# A nanobody against a Pseudonocardia excisionase family protein

Leucines and a tryptophan lie among arginines at this site on an excisionase family DNA binding protein from Pseudonocardia. The chemical problem is to cover the greasy side chains without stranding the nearby charges and backbone groups. All structures here are predicted, and each outcome is computed from those models rather than measured.

Target: MSGVPDRLLNSSELAELLHVNVKTVQRWVRAGRIRPTMTTPGGQYRFSLDDVREQLGQPRRRPDAD

Starting nanobody: QVQLVESGGGLVRPGGSLRLSCAASGSLSSIYIMGWYRQAPGKQRELVARILGGLIIDYADSVKGRFTISRDNAKNAVYLQMNSLKPEDTAVYYCNAGDIDYPKEQYWGQGTQVTVSS

Numbering is sequential along each chain, not by an antibody scheme. Changes are always in the binder.

## The CDR2 and CDR3 contacts

The first variant combines I56→V and D101→R. Binder I56 hydrogen-bonds through its backbone to target R53, while D101 forms a salt bridge with target R27 and hydrogen bonds with W28 and R33. The pair underperforms the starting design in silico, with no reliable placement on the target. A positive charge facing R27 is a likely cause, though the valine may contribute.

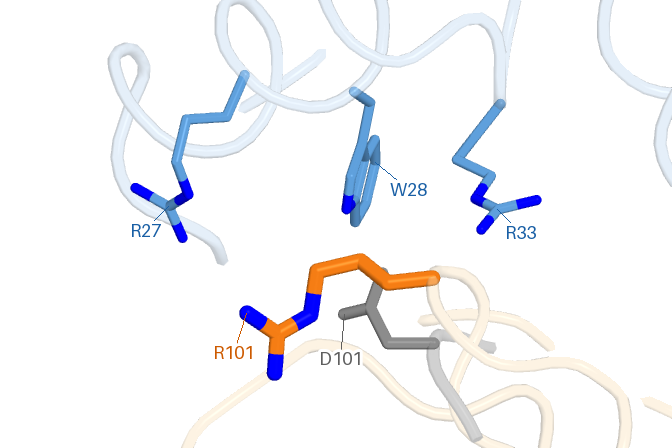
D101→R near target R27, W28 and R33, with the old side chain gray, the new one orange and target residues blue. The close-ups each come from a single predicted structure, whose polar contacts are dashed; the text follows the consensus of the predictions, so the two can differ.

L52→F and G54→V alter CDR2, where L52 rests against target L18 and G54 shares a backbone hydrogen bond with target L17. Together they are predicted to destabilize the complex. The binding mode becomes uncertain, perhaps because the ring or the branched valine crowds the turn.

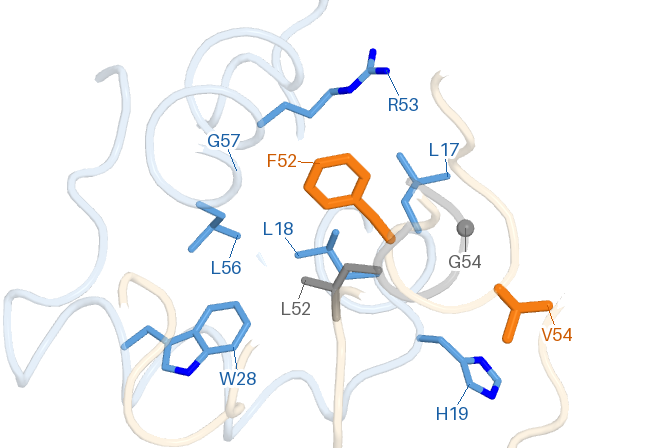
L52→F and G54→V near target L17, L18, H19 and W28.

D58→I replaces a CDR2 aspartate that only brushes target G57. It is predicted to be severely damaging, and no dependable docking emerges. So light a contact does not explain the result.

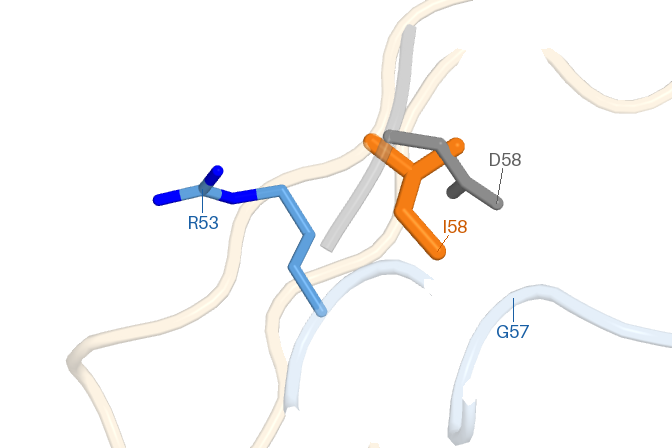
D58→I overlaid on the earlier pose, near target R53 and G57.

M34→L in CDR1 and Q106→D in CDR3 replace residues with no consistent target contact. The combination is computed to be unfavorable. The model cannot place it reliably, and an indirect effect on loop shape is only a guess.

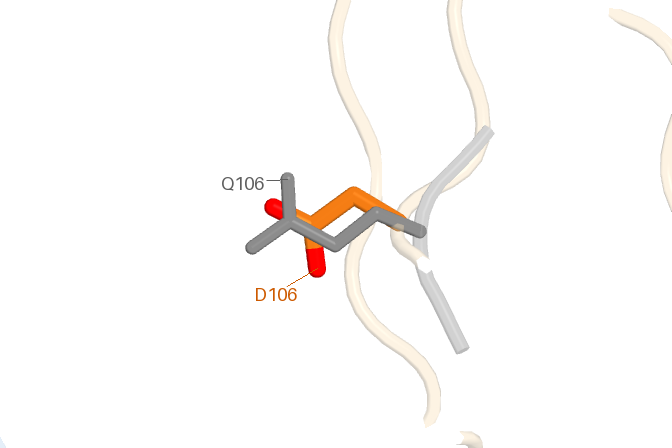
Q106→D overlaid on the earlier pose, with no target residue close enough to draw.

G53→S and D101→T change a CDR2 glycine that grazes target L17, L18 and H19, and the aspartate paired with target R27. This variant underperforms in silico, with its position unresolved. Threonine cannot form the salt bridge and serine may crowd the turn, so either could be responsible.

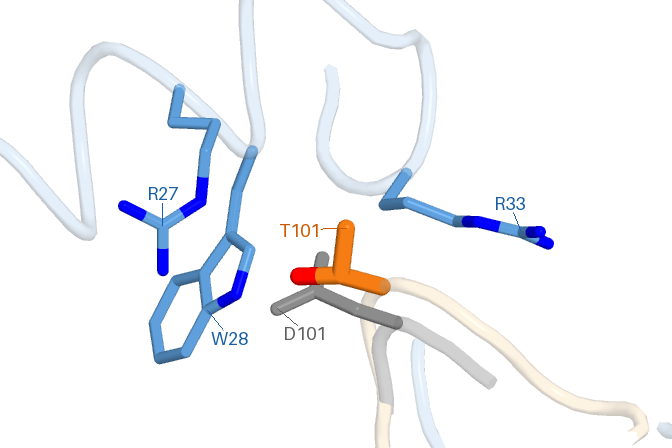
D101→T near target R27, W28 and R33.

G53→V alters the same glycine, alongside I100→N at a CDR3 residue that leans on target W28. The pair is predicted to be highly damaging and yields no trustworthy arrangement. Added bulk in the turn and a polar amide against the indole are both plausible costs.

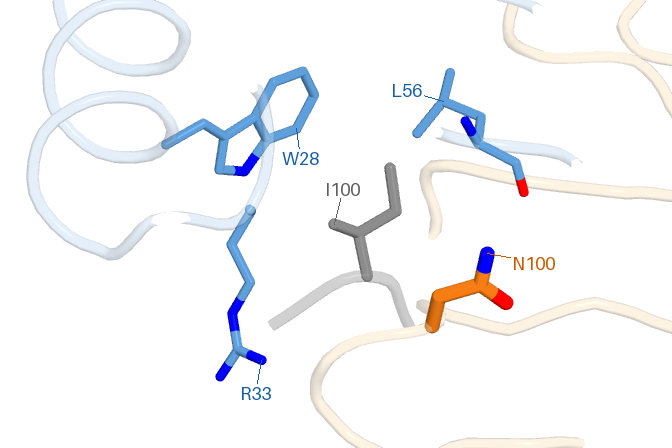
I100→N overlaid on the earlier pose, near target W28, R33 and L56.

## CDR2 along the target's helices

I57→L reshapes a side chain that lies against target L56. The change is predicted to be advantageous, and this variant becomes the running best. L57 touches target R53 as well as L56, binder L55 gains contact with target L17 and L49, and binder R50 settles against target G57. Moving the branch point away from the backbone probably lets CDR2 sit more snugly.

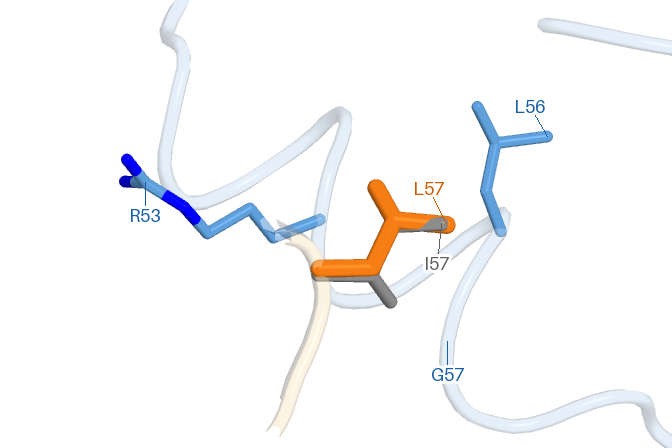
I57→L near target R53, L56 and G57.

R50→I removes a CDR2 arginine that touches target G57 and hydrogen-bonds to its backbone. The variant falls far below the running best in silico and cannot be placed with confidence. In this sequence, the lost hydrogen bond apparently goes uncompensated.

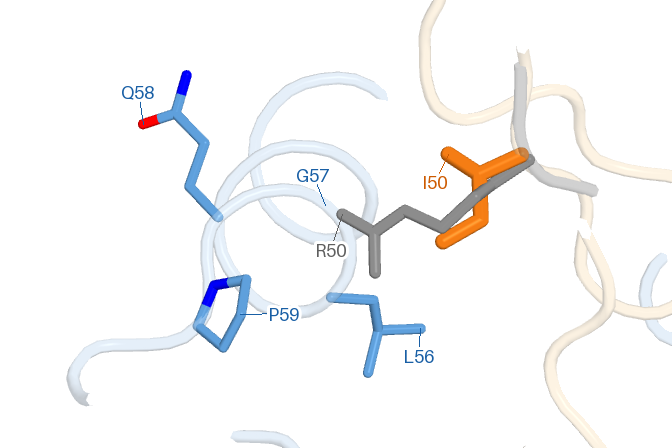
R50→I overlaid on the earlier pose, near target L56, G57, Q58 and P59.

G53→T changes only the glycine that skims target L17, L18 and H19. It is computed to be unfavorable. T53 gains a hydrogen bond to the backbone of target L18, but binder L52 loses L18 and G54 loses its backbone bond to target L17. Making room for the side chain seems to cost more than the new bond returns.

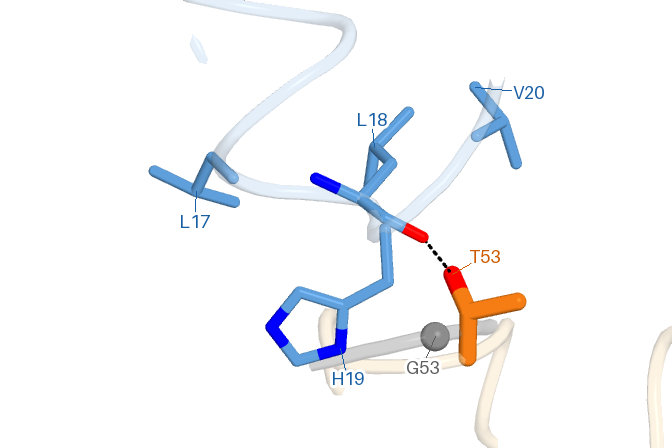
G53→T near target L17, L18, H19 and V20.

G53→M puts a longer, flexible side chain in the same spot. It is predicted to destabilize the complex greatly. M53 makes only glancing contact with target L18, H19 and V20, the G54 backbone bond is again lost, and binder L57 leaves target R53. The turn probably needs glycine's small size or backbone freedom here.

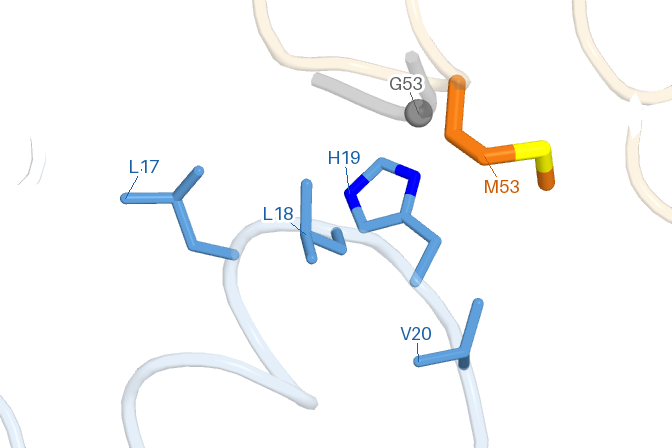
G53→M near target L17, L18, H19 and V20.

L52→I and G54→R revisit the residues that meet target L18 and L17. The pair underperforms the running best in silico. I52 touches target L18 and L56, R54 keeps the backbone bond, and binder Y32 picks up target V20, T24 and R27. However, binder I31 leaves target V20 and W28, and R50 loses its bond to target G57, suggesting a poor trade overall.

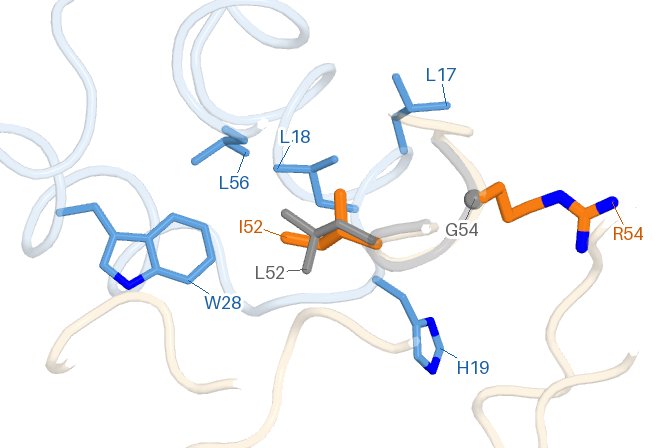
L52→I and G54→R near target L17, L18, W28 and L56.

## The face around the target's tryptophan and leucines

I31→G removes a CDR1 side chain resting on target V20 and W28, while G98→S changes a CDR3 residue with no stable target contact. The pair is predicted to stabilize the complex and becomes the running best, retaining L57. G31 only skims V20 and W28, and S98 still has no steady partner. The new residues' contacts do not explain the gain, and neither change can be credited alone.

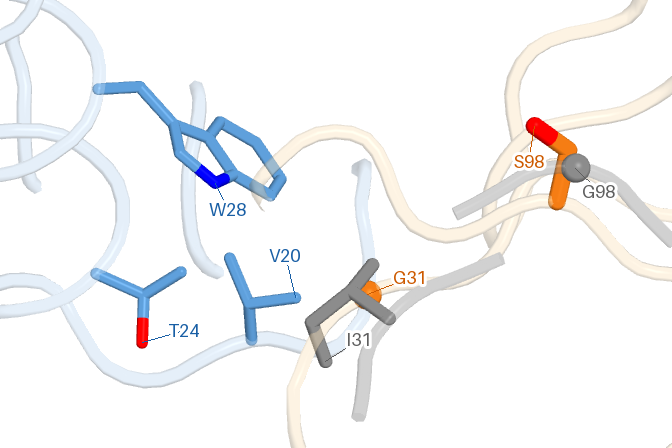
I31→G and G98→S near target V20, T24 and W28.

L52→I now comes alone, at a leucine that touches both target L18 and W28. It is predicted to be tolerated, performing about equally, and the running best keeps leucine. I52 lightly contacts target L17, L18, W28 and L56, and binder R50 loses its hydrogen bond, which by now goes to the backbone of target L56. Similar size and greasiness probably suffice. This hints that G54→R caused the earlier pair's decline, although the backgrounds differ.

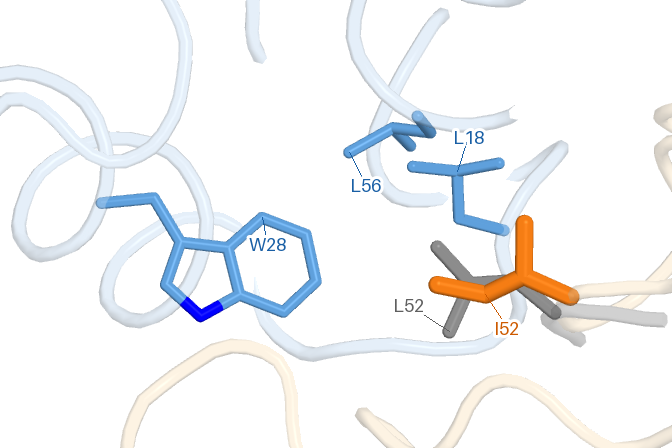
L52→I near target L18, W28 and L56.

G31→L and L55→W enlarge the glycine near target V20 and W28 and the leucine nestled among target L17, L18, L49 and R53. The result is computed to be strongly unfavorable. L31 reaches target T24 and W28, W55 adds target V52, and binder I33 meets target L56. Yet binder I56 and L57 lose target R53, and framework N73 loses its packing against target H19. The extra bulk may wedge neighboring contacts apart.

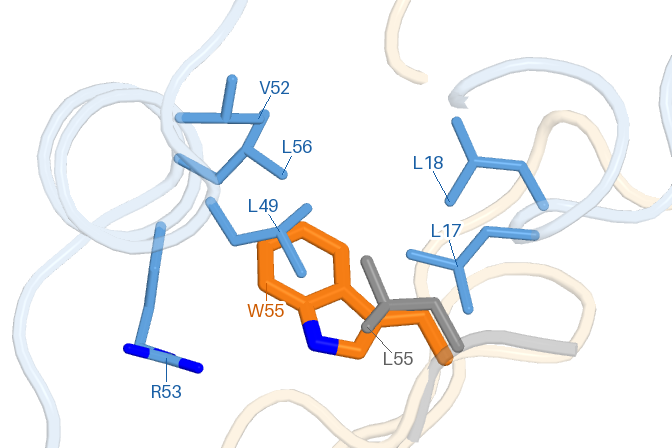
L55→W near target L17, L18, L49, V52 and R53.

G53→F and I56→F place rings at the glycine beside target L17, L18 and H19 and at the residue whose backbone bonds to target R53. This variant underperforms badly in silico, with no credible docked structure. That fits the other substitutions of G53, though F56 may add its own cost.

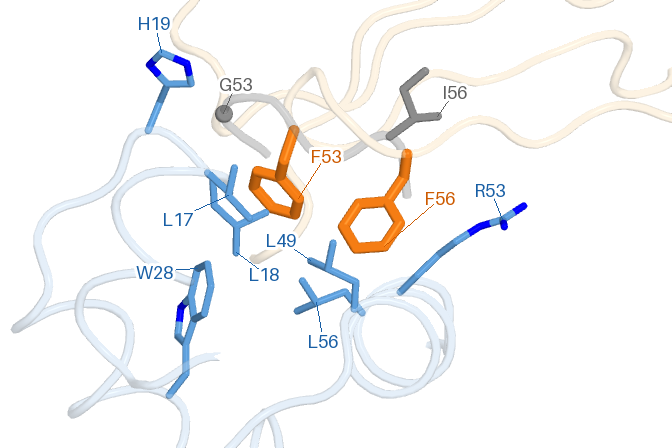
G53→F and I56→F near target L17, L18, H19 and R53.

L55→D puts an acid in place of the leucine among target L17, L18, L49 and R53. The change is predicted to be very damaging and leaves the binding mode undetermined. Despite the nearby arginine, this patch is mostly nonpolar, and burying a carboxylate there is probably costly.

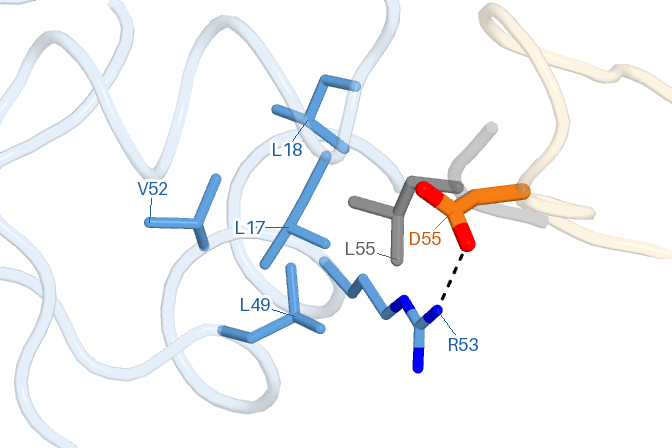
L55→D near target L17, L18, L49, V52 and R53.

R50→I returns, now with G31 and S98 present and the arginine hydrogen-bonded to the backbone of target L56. It is predicted to be highly advantageous and becomes the running best. The pose shifts: binder I50 and I33 lie against target R60, while framework Y37 hydrogen-bonds to the R60 backbone and touches target P63. Trading a positive charge for a nonpolar surface plausibly lets R60 approach. The same change was strongly unfavorable before, so the benefit appears to depend on G31, S98 or both. S98 hydrogen-bonds to R60 in this model, which offers a possible link.

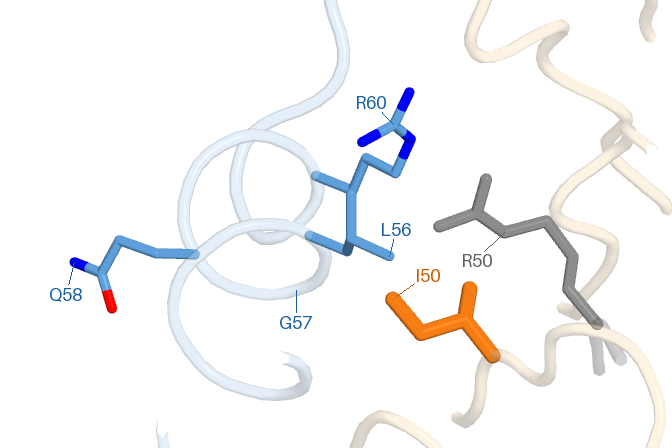
R50→I near target L56, G57, Q58 and R60.

## The resulting complex

The best design overall carries I31→G, R50→I, I57→L and G98→S. It far outperforms the start in silico, and its interface is modelled with confidence.

Final nanobody: QVQLVESGGGLVRPGGSLRLSCAASGSLSSGYIMGWYRQAPGKQRELVAIILGGLILDYADSVKGRFTISRDNAKNAVYLQMNSLKPEDTAVYYCNASDIDYPKEQYWGQGTQVTVSS

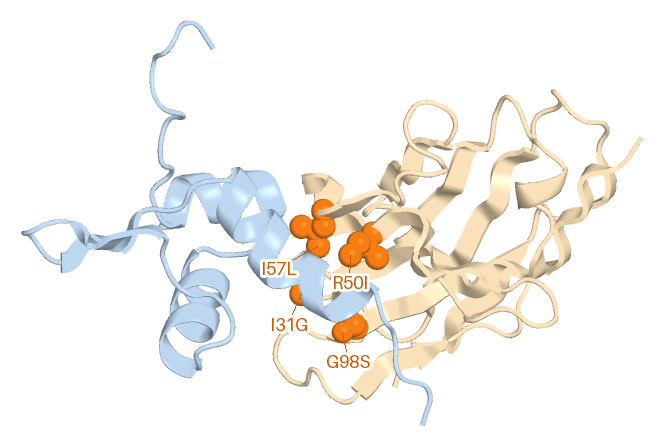
The whole final complex, with the target pale blue, the binder pale orange and side chains that differ from the start as orange spheres.

## What this target wants

The predictions favor medium aliphatic side chains against the target's leucines: leucine at binder 55 and 57, and leucine or isoleucine at 52. Glycines at 53 and 54 appear to suit the close approach to target L17, while the backbone of binder I56 holds target R53. In CDR3, the models keep I100 against target W28 and acidic D101 opposite target R27, though neither was changed alone.

The target's C-terminal stretch extends the predicted interface. Its R60 meets binder I33, I50, Y37 and S98, its R61 touches binder L47 and forms a salt bridge with D58, and its P63 rests against framework Y37, R45 and W108. Isoleucine at 50 is favored only in the background containing G31 and S98.

The predictions argue against a side chain at binder 53, an acid at 55 and isoleucine in place of D58. With less certainty, because the changes came in pairs, they also disfavor losing the acid at 101, replacing G54, putting a polar residue at 100, and adding aromatic bulk to CDR2.